# Fitting a minibinder to a GerMN domain

A histidine stands in a loop of the target, a GerMN domain-containing protein from Microbacterium, within reach of a helix, a loop and a strand of our 93-residue minibinder. Nothing here is measured in a lab: the structures are computed, and each effect is judged from the predicted interface.

Target sequence: MVASVVLVGCIPILPSRPLAVQPISVTAVGDRISWVQCLDESMRVTYVSARIREESGQEREWPVLTAEGDDEDTVEFAPQMPVDLQTTFAGLPVVEANDIPLSSLAGTITVFLVLTGPNVRAEMAFNNIDVKSLEDGKFVYHSGEISDSPCDMPRD

Starting binder: SDDNRFVIDIDPRPNAPPPDLDRVRALDPDAPPVKVSPDDRAVIRQILAAIRPYVRNKPGNVRVVIVKRDDGYDVTARDANGQFLFRFFVPLQ

That histidine is His142. Nearby, the binder's fourth strand pairs with the target strand carrying Glu123 and Ala125, while its first helix meets target Val21. Every mutation below is in the binder, and each mutant is compared with the parent sequence, meaning the best design so far.

## The first helix and the paired strands

What does p.Ala50Leu + p.Arg87Glu do? Ala50, in the helix, has no steady partner, while Arg87, in the strand, lies against target Glu123 and pairs with its backbone. The mutant underperforms badly in silico, with no reliable binding arrangement. Repulsion between glutamates is plausible, but the larger leucine may share the blame.

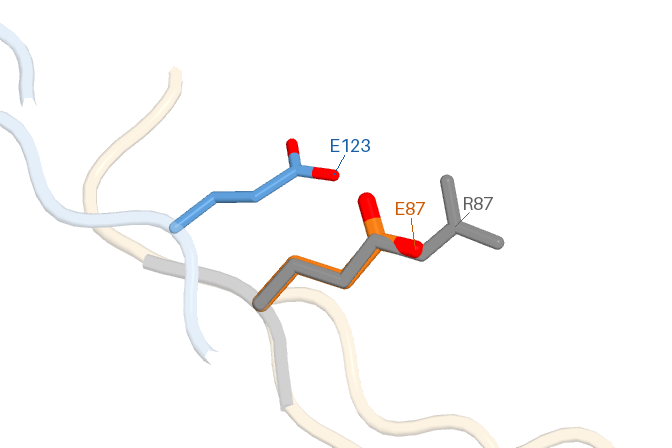
The p.Arg87Glu mutation is overlaid on the parent's pose beside target Glu123, with the old side chain gray, the new one orange and the target blue. Dashes in these pictures mark polar contacts in a single prediction; only those that persist from model to model count as bonds in the text.

How about p.Arg56Val + p.Phe84Thr, both in loops? Arg56 forms salt bridges with target Glu145 and Asp156, and Phe84 nestles against target Phe112, Glu123, Met124 and Ala125. The pair is expected to reduce affinity sharply. The binder cannot be placed with confidence, perhaps because charge pairing and an aromatic contact disappear together.

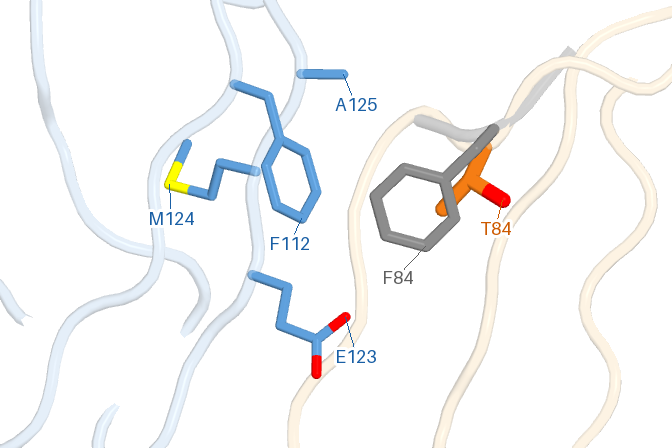
The p.Phe84Thr mutation is overlaid on the parent's pose among target Phe112, Glu123, Met124 and Ala125.

What follows from p.Tyr54Asn? This helix tyrosine touches target Val21 and Gln22, and hydrogen-bonds to the Val21 backbone and, through its own backbone, to His142. The mutant outperforms the start in silico and becomes the parent sequence. Asn54 keeps only a contact with Val21. Elsewhere, binder Lys58 loses its hydrogen bond to the His142 backbone, and binder Phe89 meets target Arg121. A smaller residue may let the strand settle more fully.

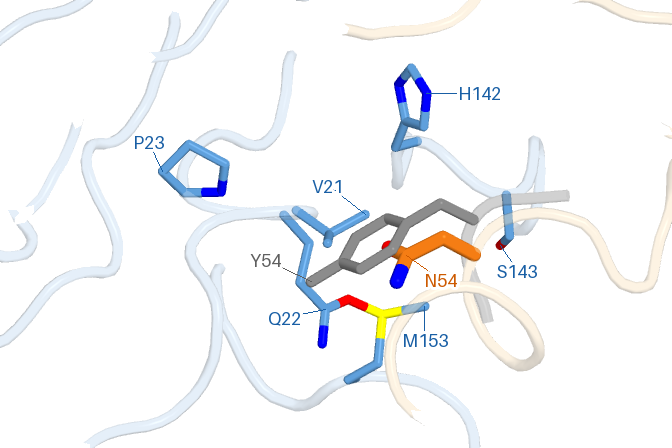
Target Val21, Gln22 and His142 are shown around p.Tyr54Asn.

Where does p.Asn54Val + p.Arg87Glu lead? Asn54 touches target Val21, and Arg87 now also forms a salt bridge with target Glu123. Predicted affinity falls steeply, and no dependable pose emerges. The recurring glutamate is a suspect, though neither mutation is tested alone.

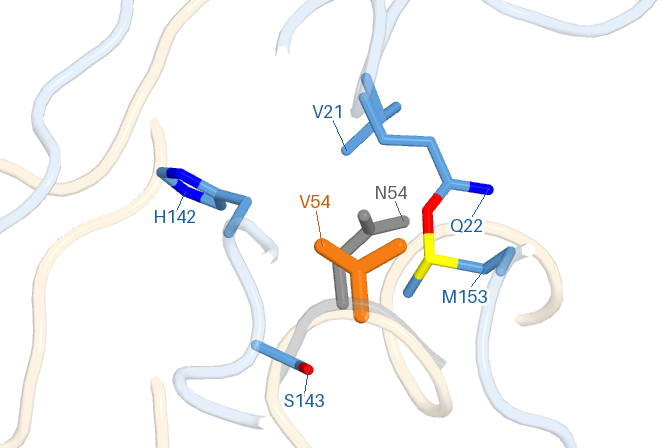
The p.Asn54Val mutation is overlaid on the parent's pose near target Val21 and His142.

## The loop after the helix

What comes of p.Lys58Leu, at a loop lysine that only grazes target His142 and Ser143? It is expected to reduce affinity. Leucine just brushes Ser143, and so small a change in contacts explains little.

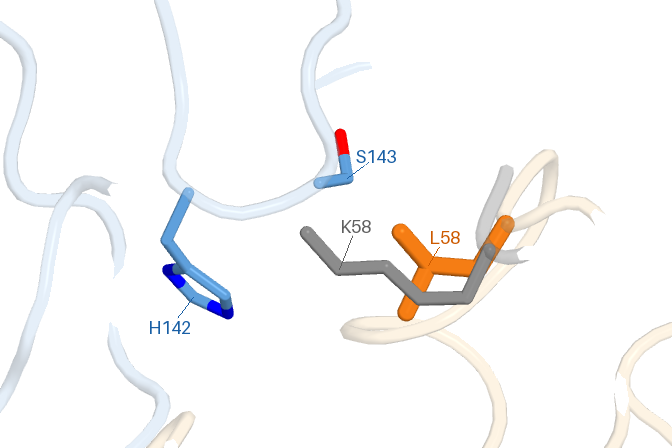
Target His142 and Ser143 appear beside p.Lys58Leu.

What would you expect of p.Ala42Val + p.Asn57His? Ala42, in the helix, makes no lasting target contact, and Asn57 leans on target Glu145. In silico this mutant outperforms the parent sequence, so both mutations are carried forward. His57 rests against target Ser143, Val42 still has no partner, and binder Arg56 leaves target Pro154. The ring may suit this surface, but we cannot separate its effect from the valine's.

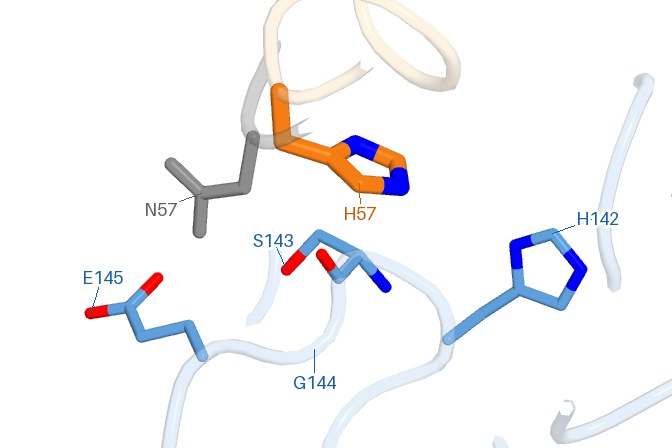
The p.Asn57His mutation is shown along target His142, Ser143, Gly144 and Glu145.

How does p.Pro59Gly fare, at a loop proline with no regular contact with the target? It underperforms by a wide margin in silico. Glycine finds no partner either. Binder Lys58 regains its bond to the His142 backbone, while binder Ala49 and Phe86 lose target Arg17 and Ala20, respectively. Proline restricts a backbone and glycine frees it, so loop shape probably matters.

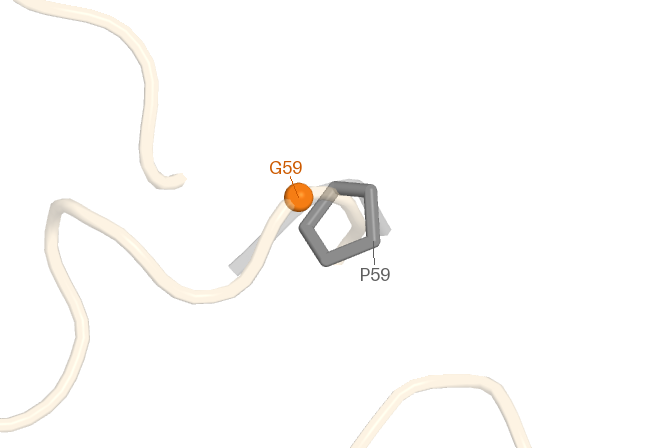
The p.Pro59Gly mutation is shown with no target residue close enough to draw.

## The entry to the strand and its neighbors

What happens with p.Leu85Ala? This strand leucine uses its backbone to hydrogen-bond with target Ala125 and His142. A large loss of affinity is predicted. Alanine keeps both bonds, yet the binder shifts and its helix loses contacts with target Arg17 and Pro18. The leucine side chain may support the binder's geometry.

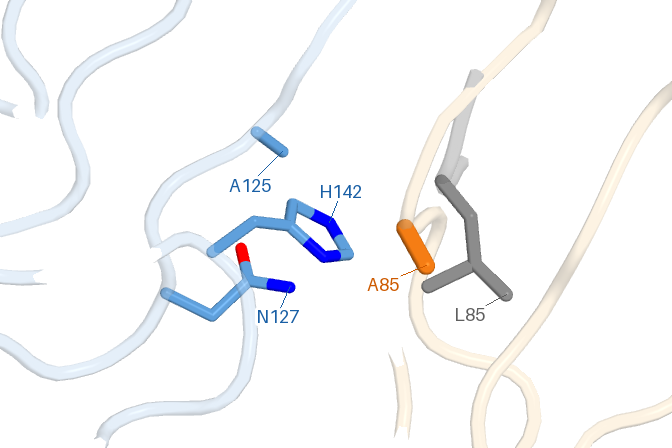
Target Ala125, Asn127 and His142 are drawn around p.Leu85Ala.

And p.Phe84Tyr, which adds a hydroxyl to the ring lying against target Phe112, Glu123, Met124 and Ala125? This mutant greatly underperforms in silico and has no trustworthy pose. The site probably lacks either room or a hydrogen-bond partner for the hydroxyl.

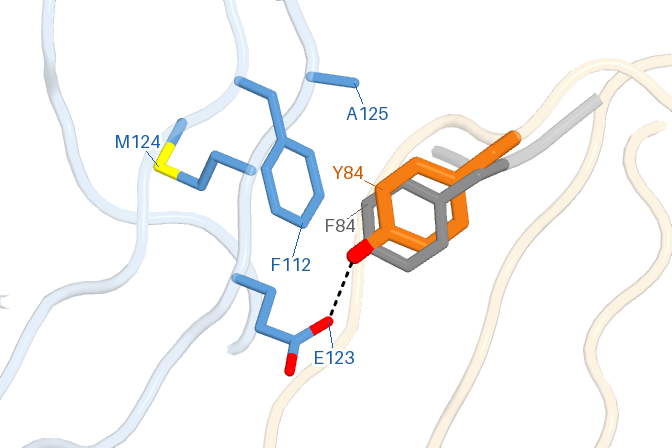
The p.Phe84Tyr mutation is shown among target Phe112, Glu123, Met124 and Ala125.

What does the helix make of p.Arg45Glu + p.Asn54Tyr? Arg45 has no steady partner, and Asn54 touches target Val21. The combination is expected to reduce affinity greatly. Tyr54 and Lys58 recover their hydrogen bonds to the target backbone, but the binder moves, losing contacts with target Arg17 and Ala20. That fits the earlier preference for asparagine, although the charge reversal may contribute.

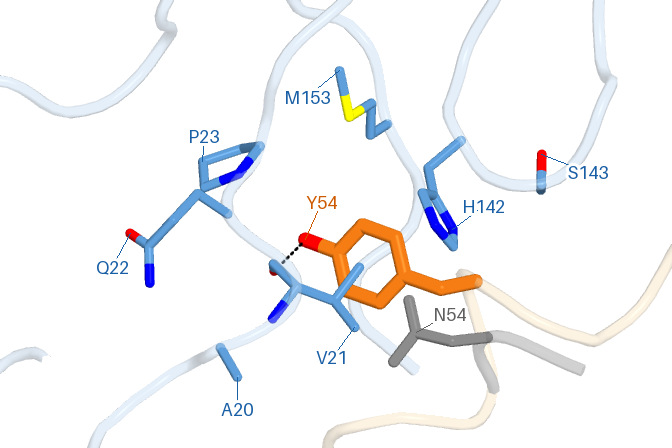
Target Ala20, Val21, Gln22 and His142 appear around p.Asn54Tyr.

What about p.His57Phe, where the loop histidine meets target Ser143? Predicted affinity is essentially unchanged, and the parent sequence keeps histidine. Phenylalanine touches the same serine, suggesting that the ring nitrogens are dispensable.

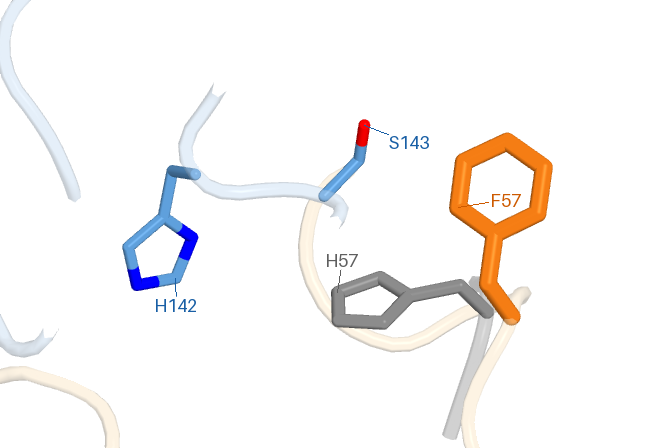
The p.His57Phe mutation is shown beside target His142 and Ser143.

## The middle of the strand

How does the site respond to p.Phe86Trp? Phe86 sits among target Ala20, Val21, Met124 and His142. In silico, the mutant underperforms severely. Tryptophan keeps Met124 and His142, even hydrogen-bonding to the latter, but loses Ala20 and Val21 as the binder repositions. The larger ring seems to fit poorly, and a new hydrogen bond does not compensate.

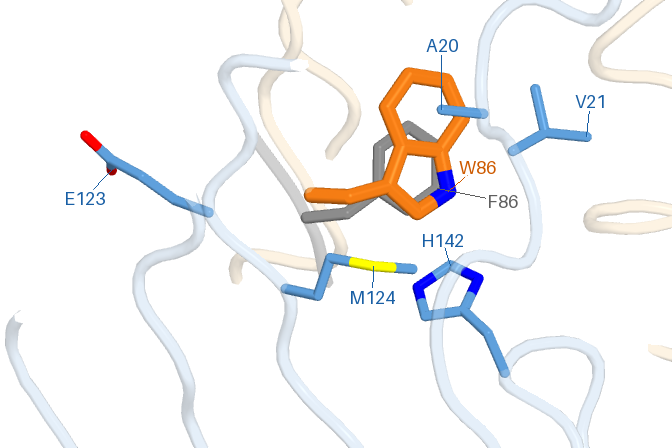
Target Ala20, Val21, Met124 and His142 surround p.Phe86Trp.

What is the effect of p.Arg87Met, given the arginine's backbone pairing and salt bridge with target Glu123? Expected affinity drops a long way. Methionine still pairs with and touches Glu123, but the salt bridge is gone and the pose changes. This single mutation suggests that positive charge helps hold the binder in place.

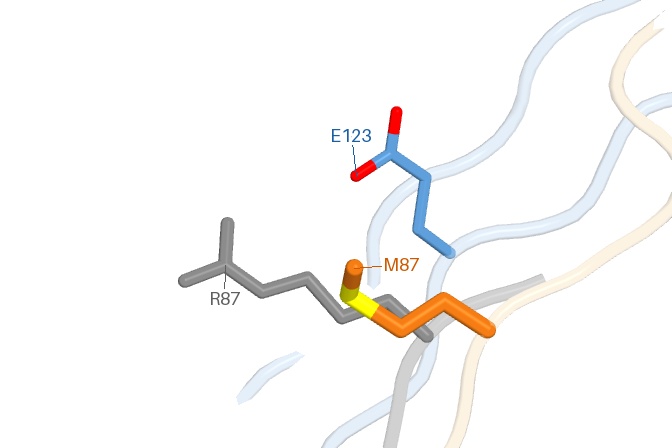
The p.Arg87Met mutation is shown opposite target Glu123.

What if we combine p.Leu85Phe + p.Arg87Leu? The Leu85 backbone bonds to target Ala125 and His142, and Arg87 engages target Glu123. The mutant underperforms heavily in silico, leaving its placement uncertain. Losing the salt bridge could be enough, so we learn little about phenylalanine at 85.

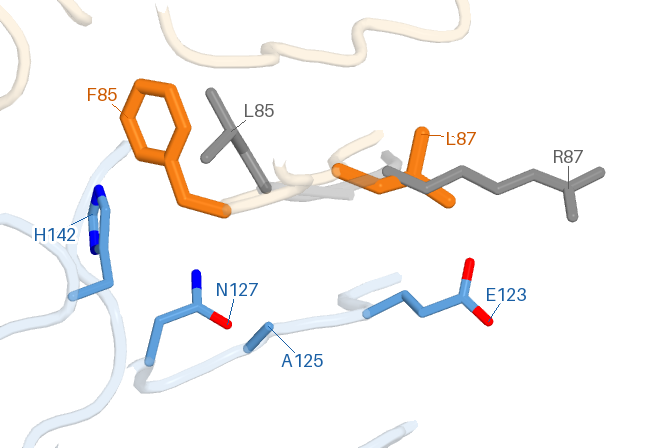
Target Glu123, Ala125, Asn127 and His142 are drawn with p.Leu85Phe + p.Arg87Leu.

## The helix face along the target loop

How does p.Ala49Val + p.Asn54Leu turn out? Ala49 rests on target Arg17, and Asn54 on target Val21. Together the mutations are expected to reduce affinity substantially. Leu54 reaches target Val21, Met124 and His142, but the binder shifts, and both Val49 and Ala50 lose their contacts with the target loop. Either mutation could be displacing the helix.

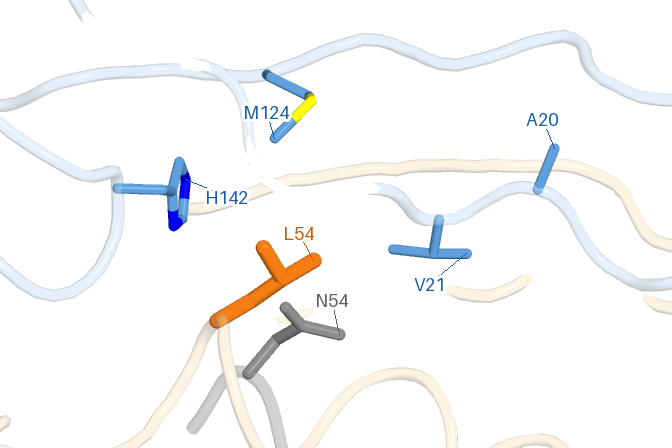
The p.Asn54Leu mutation is shown with target Ala20, Val21, Met124 and His142.

What does p.Ala50Phe bring, where the alanine lies against target Arg17 and Pro18? The mutant falls far below the parent sequence in silico. Phenylalanine keeps Pro18 and reaches target Leu14, but in the altered pose neither it nor binder Ala49 touches Arg17. Its bulk probably prevents the helix from approaching closely.

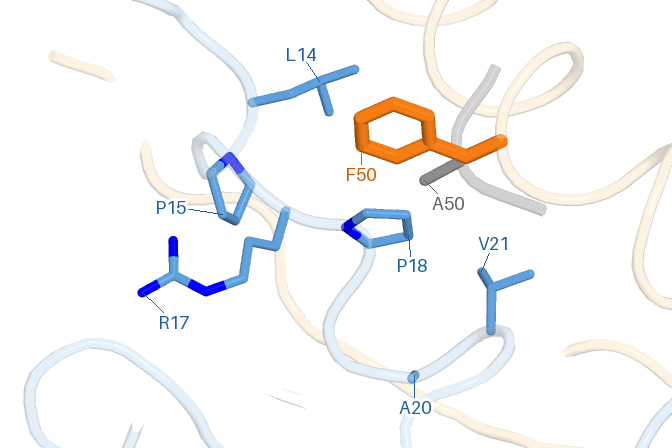
Target Leu14, Arg17 and Pro18 appear near p.Ala50Phe.

## The whole interface

The best design carries p.Ala42Val + p.Tyr54Asn + p.Asn57His. It far outperforms the start in silico, and its interface is confidently predicted.

Final binder: SDDNRFVIDIDPRPNAPPPDLDRVRALDPDAPPVKVSPDDRVVIRQILAAIRPNVRHKPGNVRVVIVKRDDGYDVTARDANGQFLFRFFVPLQ

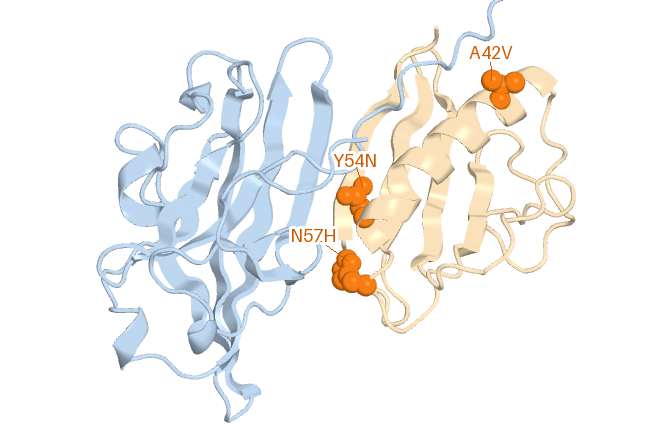
The final complex shows the target in pale blue and the binder in pale orange, with side chains that differ from the start as orange spheres.

So what does this target want? The predictions favor a binder strand whose backbone at 85, 87 and 89 pairs with target Ala125, Glu123 and Arg121. They favor phenylalanine at 84 and 86, both against target Met124, along with leucine at 85 and arginine at 87 to meet the charge of Glu123.

On the binder helix, they favor small alanines at 49 and 50 against the target loop bearing Arg17 and Pro18, and asparagine over tyrosine at 54. In the following binder loop, histidine and phenylalanine serve about equally at 57, while Lys58 and Pro59 are worth keeping despite little direct contact.

The predictions argue against a hydroxyl on the ring at 84, extra bulk at 50 or 86, trimming 85, removing the positive charge at 87, and glycine at 59. Several poorer mutants gain a local contact while the helix loses target Arg17, so judge each mutation by how the whole binder sits.